# Mutations in a minibinder against a Polyphaga Fe2OG dioxygenase domain

A tryptophan near the end of the target chain was the most distinctive residue of the site examined on this Fe2OG dioxygenase domain-containing protein from Polyphaga.

Target sequence: MDNLQEYLVSKAPPSVFYIPDFITKEEEAHILDKVYSVPKPKWTNLSNRRLQDYGGVPHKNGMICEKIPTWLELYMKRISDLKLFGDGKTANHVLINEYLPDQGIMPHTDGPLFYPTVATISCGSHTILEFFNTDNRDTICNLLLEPRSLIILQDDMYNKYLHSISEIAEDEITDKCVNLIQCKNNYTVGQIVKRSVRVSLTIRNVPKVSKLKLWNL

Starting 94-residue minibinder: DIEDKIFEKFEEVQDAVDSFIEEMKKSSKKSSSGSKEAKKSLKKIKEKAEEFHKYLRKVFYYEYDDGDSLSKSDIEEFADQAFDIMEEMKKYLS

Predicted starting complex, target first:
Amino acid sequence: MDNLQEYLVSKAPPSVFYIPDFITKEEEAHILDKVYSVPKPKWTNLSNRRLQDYGGVPHKNGMICEKIPTWLELYMKRISDLKLFGDGKTANHVLINEYLPDQGIMPHTDGPLFYPTVATISCGSHTILEFFNTDNRDTICNLLLEPRSLIILQDDMYNKYLHSISEIAEDEITDKCVNLIQCKNNYTVGQIVKRSVRVSLTIRNVPKVSKLKLWNL
Amino acid sequence: DIEDKIFEKFEEVQDAVDSFIEEMKKSSKKSSSGSKEAKKSLKKIKEKAEEFHKYLRKVFYYEYDDGDSLSKSDIEEFADQAFDIMEEMKKYLS
């Protein structure tokens, strides 16, 4: 955990950690194979993406836990070993999103049902994660998320600012991108980067868990 | 507080399913045909529980994804669908 500070994105507000090549190309291929091998009903189609969720659906009365597949537990354990979720707590929820090139997600916060640290592994394609001031919608900063990278959001970057992914098929790198020096590849302001299909694994802790287990009987 | 009412109803259904499973364990010790009907009923209940979970998932990710609150009519529609699913689950209890 002491090594996590080496990945701090110092030009972002507190706190962002960016780890390029957190997973190998072999691990990325394995994840994608598992994600696309699921039965069709495991996908939930939304207007601007589709998703698979694991661990249960968070709720104010407690998340009703669901069994998590062994292949996914491997990555959840790697994230839990970073000790991100408070004393003795581990990841218990994963949201897998698929974004086609011109798909995204509107500005939002993740809300109060999650422990306020989130970790996201990116597969397949890059994206630009944009952060906005809640009050006036001014851009705070952007983060370029490469394939096989890990991003960790804490503090104001989790709680205070809205985050989004624009619904565009190509990204222009701007001077608002604050993690370019930490990226695996070299990017130049003004460069156009075409999107392909992105799969993200967003790994969280849900603190309030129900004792109910109807689906796991 | 319609959401709270939905979860209270879900707890009642889960308690009924747990009781049903206990009754079926007693019945299966007495009859193999009772055991076959019990397994058939549990399969139907599981299918409806999965359908209910899909609705919970949809409601959660619409609020989470779009940043919009559900309207009063959306909440009422969700409640009606959830109660219908739970009523269907009860048909497979004795």

All structures and effects on binding were computed, not measured. Each variant was compared with the parent sequence, the best design up to that point. The starting design could not be placed reliably on the target.

## Phe7→Tyr, His53→Asn, Arg57→Lys, Asp65→Asn

Together, these binder mutations were predicted to improve binding greatly, and were retained. A defined pose emerged, with Tyr7 in helix 1 lying against target His59, Asn61, Ile64 and Leu212. It hydrogen-bonded to target Ser210 and the Asn61 and Gly62 backbone, suggesting a role for its added hydroxyl. In helix 2, Asn53 bonded to the target Trp215 backbone, and Lys57 formed salt bridges with target Asp53 and Glu66. Loop residue Asn65 was peripheral. Individual contributions were not separated.

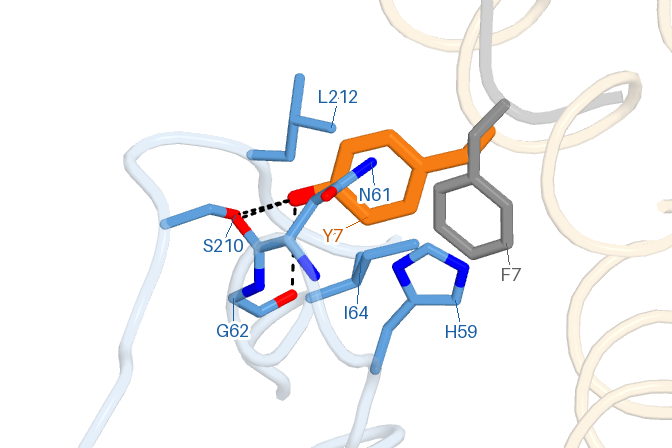
Phe7→Tyr near target His59, Asn61 and Leu212, with the old side chain gray, the new one orange and target residues blue. In every panel, a dashed line is a polar contact in that particular model; the discussion ignores those that don't recur across predictions.

## Lys54→Phe, Tyr61→Val

This helix 2 pair gave a predicted gain and entered the parent sequence. Phe54 rested on target Pro41, whereas the lysine had lacked a stable partner. Position 61 exchanged contact with target Asp53 for Thr44 and Leu51. Either mutation may have helped by covering nonpolar surface.

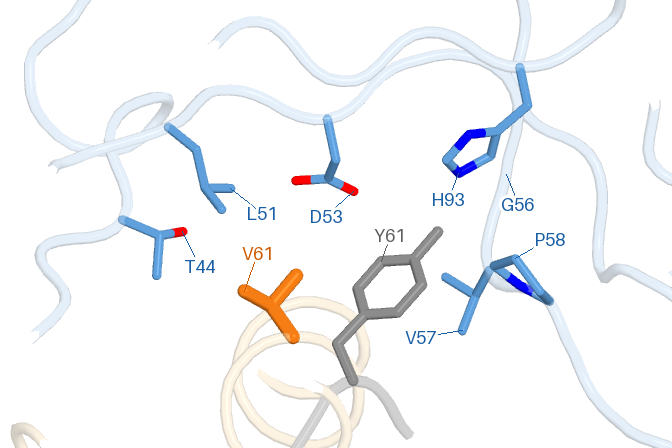
Tyr61→Val with target Thr44, Leu51 and Asp53.

## Phe10→Met, Lys25→Arg

Predicted binding was essentially unchanged by these helix 1 mutations, which were not kept. Met10 preserved the ring's contacts with target Ile64 and Leu212 but not Lys213 or Trp215, while Arg25 only grazed the target's C terminus. New contacts from binder Val13 and Gln14 to target Trp215 may have compensated.

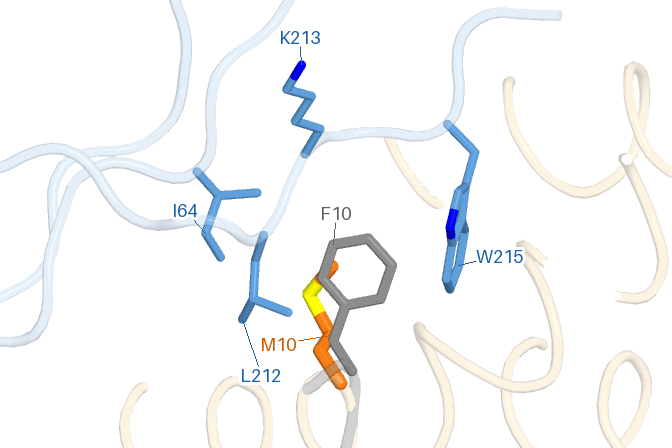
Phe10→Met with target Ile64, Leu212, Lys213 and Trp215.

## Asp4→Glu, Gln14→Ala

A large predicted loss followed these helix 1 mutations, and both were discarded. Glu4 kept the salt bridge to target Lys60 but lost the hydrogen bond to His59. Ala14 gave up glutamine's bond to the target Lys213 backbone and most contact with Leu212. Binder Asp18 also lost its bond to target Trp215, suggesting a loosening along the helix.

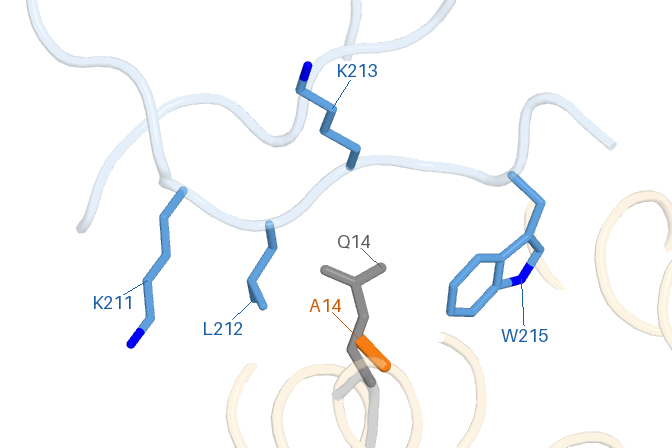
Gln14→Ala beside target Leu212 and Lys213.

## Glu11→Gln, Phe60→Tyr

This variant was predicted to impair binding severely and was dropped. Gln11 in helix 1 no longer lay against target Leu212, and Tyr60 in helix 2 kept target Val57 but lost His59. The added hydroxyl may have fitted poorly, although removing the charge at position 11 could also have mattered.

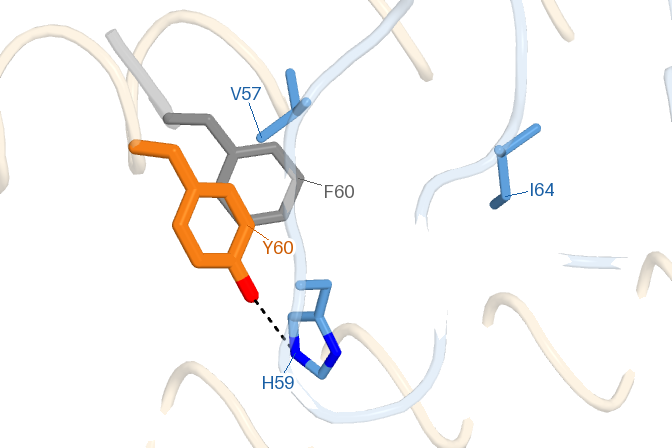
Phe60→Tyr with target Val57, His59 and Ile64.

## Asp18→Ser, Lys57→Arg, Val61→Ala, Asn65→Asp

These mutations left predicted binding about the same, so the parent sequence stood. Arg57 preserved the salt bridges to target Asp53 and Glu66, suggesting that either cation suited this acidic patch. Ser18 lost the hydrogen bond to target Trp215, Ala61 lost target Thr44 and Leu51, and Asp65 stayed peripheral. The pose shifted, and new contacts, including a bond from binder Tyr62 to target Asp53, possibly offset the losses.

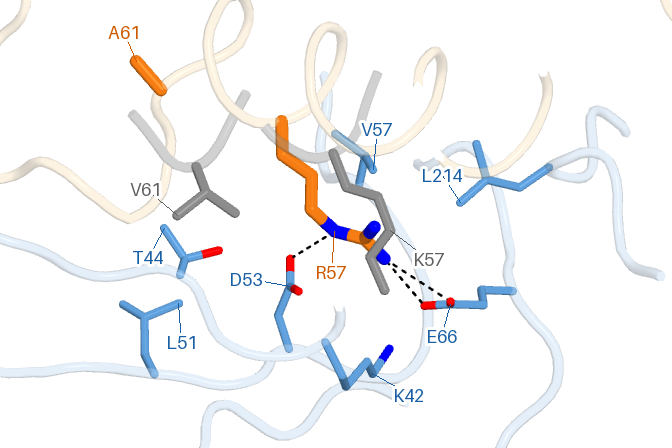
Lys57→Arg and Val61→Ala with target Thr44, Leu51, Asp53 and Glu66.

## Ala49→Pro, Phe60→Leu, Tyr62→His

Predicted binding was sharply reduced by this helix 2 set, which was rejected. No reliable pose remained. Ala49 had contacted target Trp215 and Leu217, Phe60 had covered target Val57 and His59, and Tyr62 had lacked a stable partner. Proline, having no backbone amide hydrogen, may have disrupted the helix, and losing the Phe60 ring may have added to the cost.

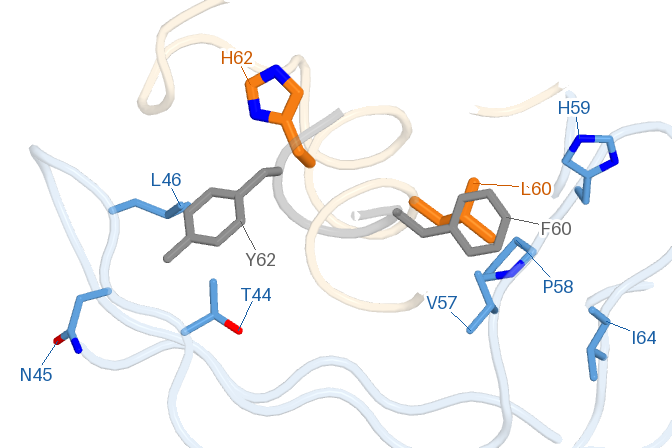
Phe60→Leu and Tyr62→His with target Thr44, Leu46, Val57 and His59.

## Gln14→Tyr, Asp18→Thr, Ile21→Leu

These helix 1 mutations were predicted to improve binding and were carried forward. Tyr14 kept glutamine's contact with target Leu212 and its bond to the Lys213 backbone, while adding packing against that lysine. Thr18 maintained the hydrogen bond to target Trp215. Leu21 settled against target Trp215 and Leu217, where isoleucine had only brushed the tryptophan. The set probably enclosed the target's tail more fully without sacrificing polar bonds.

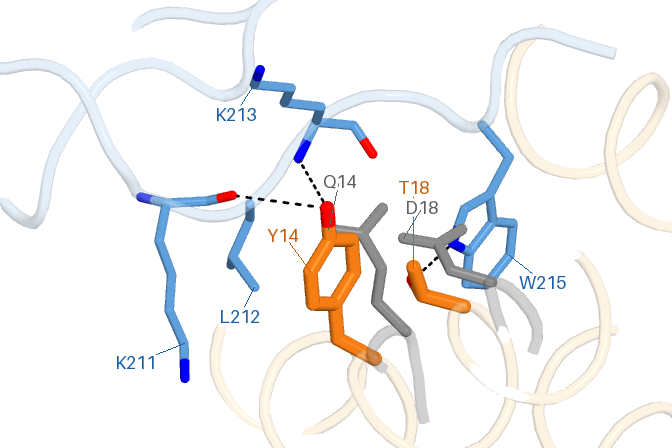
Gln14→Tyr and Asp18→Thr beside target Leu212, Lys213 and Trp215.

## Tyr14→Leu, Met89→Phe

This pair produced a large predicted loss and was not retained. The binder could no longer be placed with confidence. Leucine had no polar group to replace Tyr14's bond to target Lys213, and a rigid ring at position 89 in helix 3 may have crowded target Trp215 where flexible methionine had fitted.

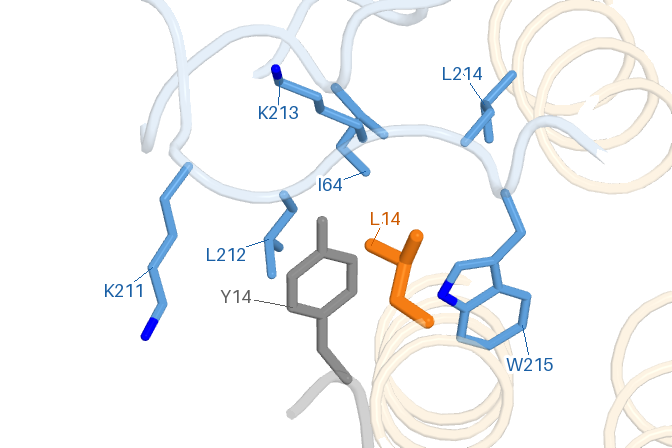
Tyr14→Leu, with the variant laid onto the earlier design's pose, near target Leu212, Lys213 and Trp215.

## Ala49→Phe, Asn53→Tyr

Predicted binding fell steeply with these helix 2 mutations, and neither was kept. Phe49 added contact with target Leu214, while Tyr53 hydrogen-bonded to target Glu66 instead of the Trp215 backbone. The pose shifted, costing binder Asp4 its bond to target His59 and binder Tyr7 its contacts with target Ser210 and Leu212. The added bulk may have displaced helix 1.

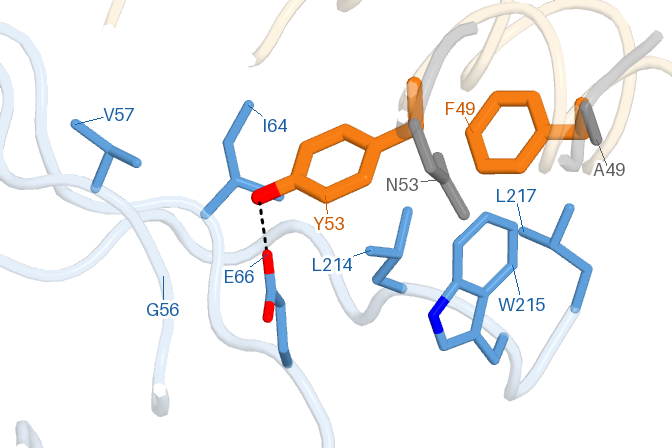
Asn53→Tyr and Ala49→Phe with target Glu66, Leu214, Trp215 and Leu217.

## Val13→Leu, Phe60→Glu

The combination was predicted to impair binding greatly and was set aside. It yielded no dependable pose. Glu60 put a charge where a ring had covered target Val57 and His59, a plausible penalty. In helix 1, Leu13 may also have been too large for valine's place against target Trp215.

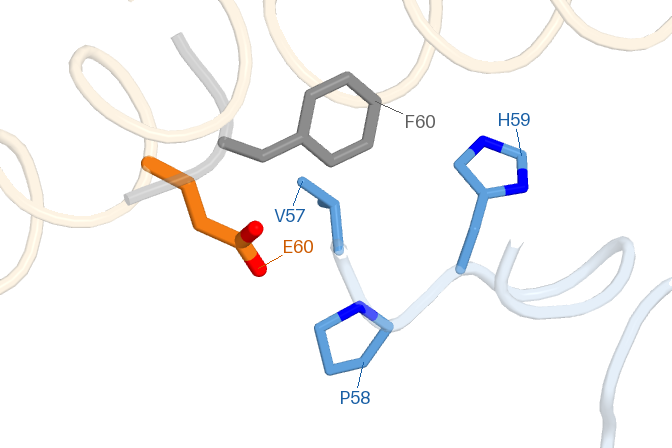
Phe60→Glu with target Val57, Pro58 and His59.

## Asp4→Met, Val17→Ala, Lys46→Tyr, Asp66→Glu

Predicted binding was reduced in this variant, leaving the parent sequence in place. The binder adopted a different pose, in which Met4 lacked aspartate's polar links to target His59 and Lys60, Ala17 lost target Trp215, and Tyr46 in helix 2 lost target Leu217. A new salt bridge from loop residue Glu66 to target Arg137 apparently did not compensate.

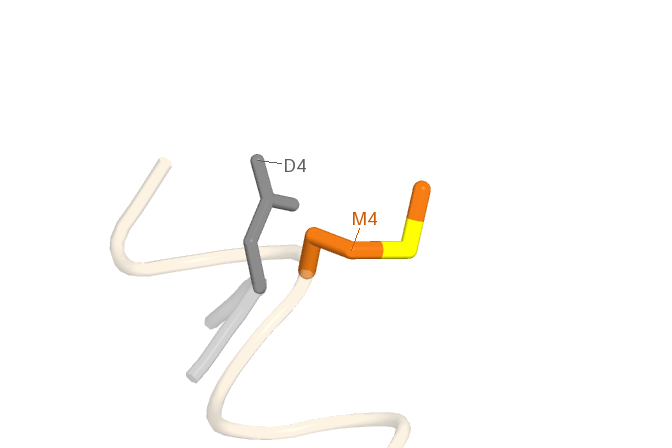
Asp4→Met, with the old binder laid onto the new pose and no target residue close enough to be drawn.

## Phe10→Ile, Ile45→Glu

These mutations caused a large predicted loss and were discarded. No credible pose was found. Branched isoleucine may have fitted poorly among target Ile64, Leu212, Lys213 and Trp215, where Phe10 had sat and methionine had earlier been tolerated. Ile45 had scarcely reached target Leu217, but a charge there in helix 2 could have disturbed the binder's own fold.

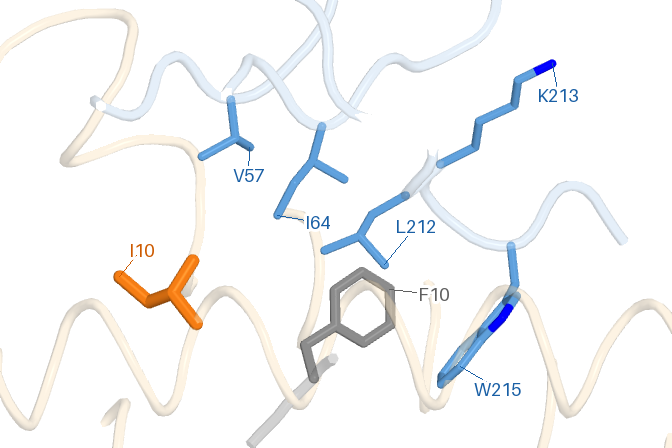
Phe10→Ile, with the variant laid onto the earlier design's pose, among target Ile64, Leu212 and Trp215.

## Val61→Ala, Met86→Ala

A predicted gain accompanied these truncations, and both joined the parent sequence. Position 61 moved its contact from target Leu51 to Thr44, while position 86 in helix 3 had no stable target partner before or after. Binder Phe10 gained target Leu214, and binder Ala49 lost target Leu217. These contacts did not clearly explain the gain, and Ala61 had previously appeared in a neutral variant.

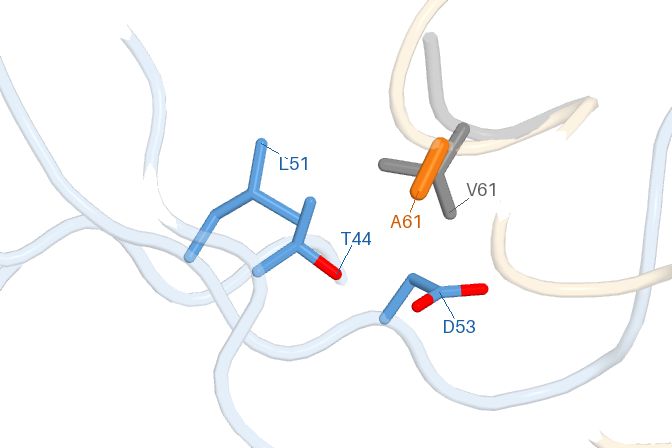
Val61→Ala with target Thr44, Leu51 and Asp53.

## Glu11→Val, Phe52→Pro

This pair was predicted to impair binding severely and was rejected. The pose became uncertain. Glu11 had lain against target Leu212, and Phe52 against target Trp215. Proline removed that aromatic ring and probably distorted helix 2, although the earlier variant that altered Glu11 had also fared badly.

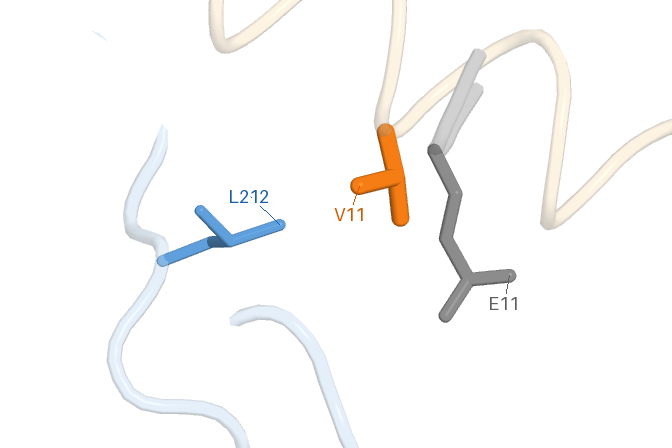
Glu11→Val beside target Leu212.

## Val17→Ile, Leu21→Ile, Lys58→Ala, Tyr62→Glu

Predicted binding was greatly reduced by this set, which was not adopted. Ile17 still met target Trp215, but Ile21 largely withdrew from the tail. In helix 2, Ala58 lost lysine's hydrogen bonds to target Thr44 and the Pro41 and Trp43 backbone, and Glu62 lost tyrosine's packing against target Thr44 and Leu46. Release of this edge of the interface probably contributed.

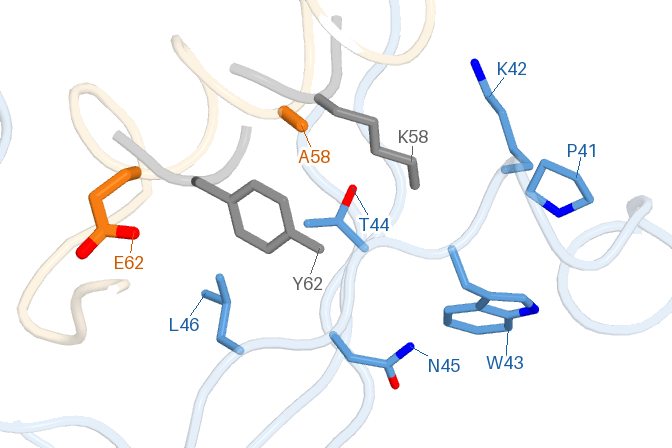
Lys58→Ala and Tyr62→Glu with target Pro41, Trp43, Thr44 and Leu46.

## Lys25→Arg, Gly67→Pro

These mutations made no appreciable difference to predicted binding and were not kept. Arg25 only skimmed target Asn216 and Leu217, where lysine had made no lasting contact. Loop position 67 engaged the target with neither residue, consistent with the neutral result.

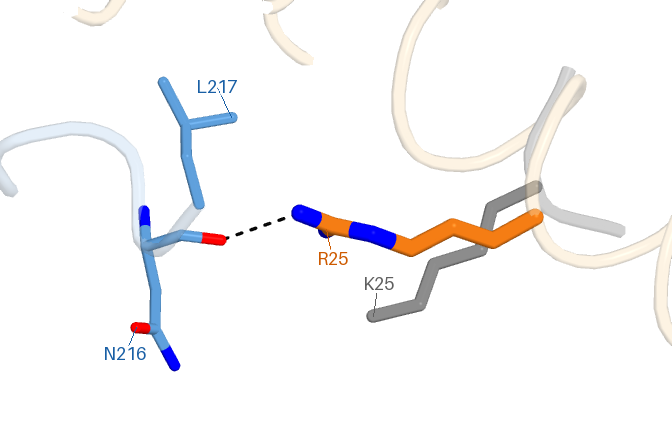
Lys25→Arg near target Asn216 and Leu217.

## Asp68→Ser, Ser71→Ala

With these loop mutations, predicted binding was effectively unchanged, and the parent sequence was retained. Position 68 remained at the fringe of target Ser47, and position 71 still had no stable partner. A new hydrogen bond from binder Asp66 to target Asn48 brought no evident benefit.

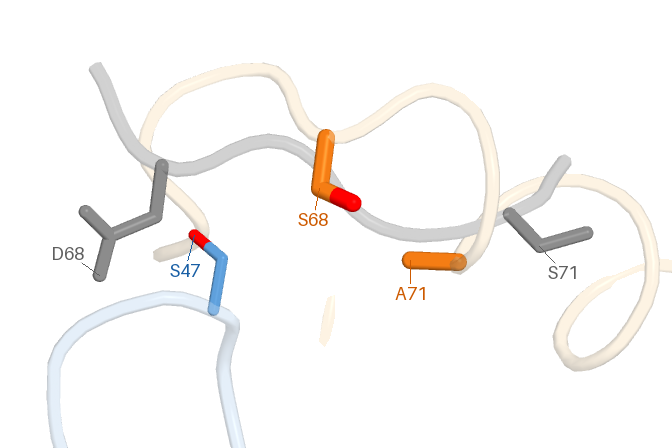
Asp68→Ser and Ser71→Ala near target Ser47, with the old binder laid onto the new pose.

## The final design and what the predictions favored

Best sequence overall: DIEDKIYEKFEEVYDAVTSFLEEMKKSSKKSSSGSKEAKKSLKKIKEKAEEFNFYLKKVFAYEYNDGDSLSKSDIEEFADQAFDIAEEMKKYLS

This design carried Phe7→Tyr, Gln14→Tyr, Asp18→Thr, Ile21→Leu, His53→Asn, Lys54→Phe, Arg57→Lys, Tyr61→Ala, Asp65→Asn and Met86→Ala. Its interface was modelled confidently, and predicted binding was far better than at the start.

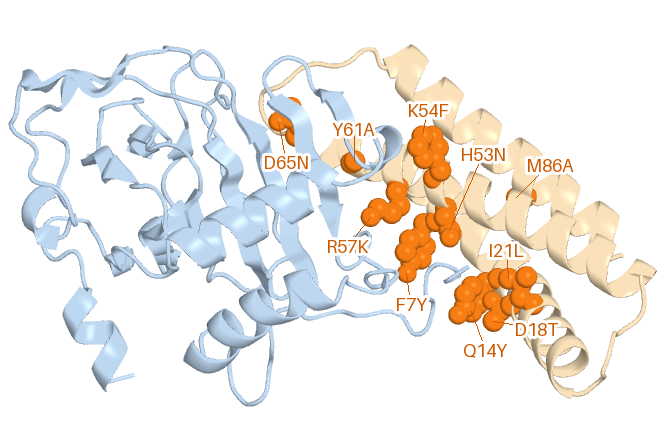
The final complex, with the target pale blue, the binder pale orange and side chains that differ from the start as orange spheres.

The predictions favored a nonpolar enclosure for target Trp215 and its neighboring leucines, built from binder Phe10, Val13, Tyr14, Val17, Leu21, Ala49, Phe52 and Met89, with hydrogen bonds from Tyr14, Thr18 and Asn53. Around target His59, they favored a short acid at binder position 4, tyrosine at 7 and phenylalanine at 60. A cation at binder position 57 complemented target Asp53 and Glu66. Along target Pro41 to Leu46, the preferred binder offered aromatic rings at 54 and 62, a hydrogen-bonding lysine at 58 and a small side chain at 61.

The predictions disfavored variants with proline in helix 2, added bulk at binder positions 49 and 53, replacement of Phe60, or loss of the polar bonds at 4, 14 and 58. Because mutations were always made in groups, these single-position preferences remained inferences.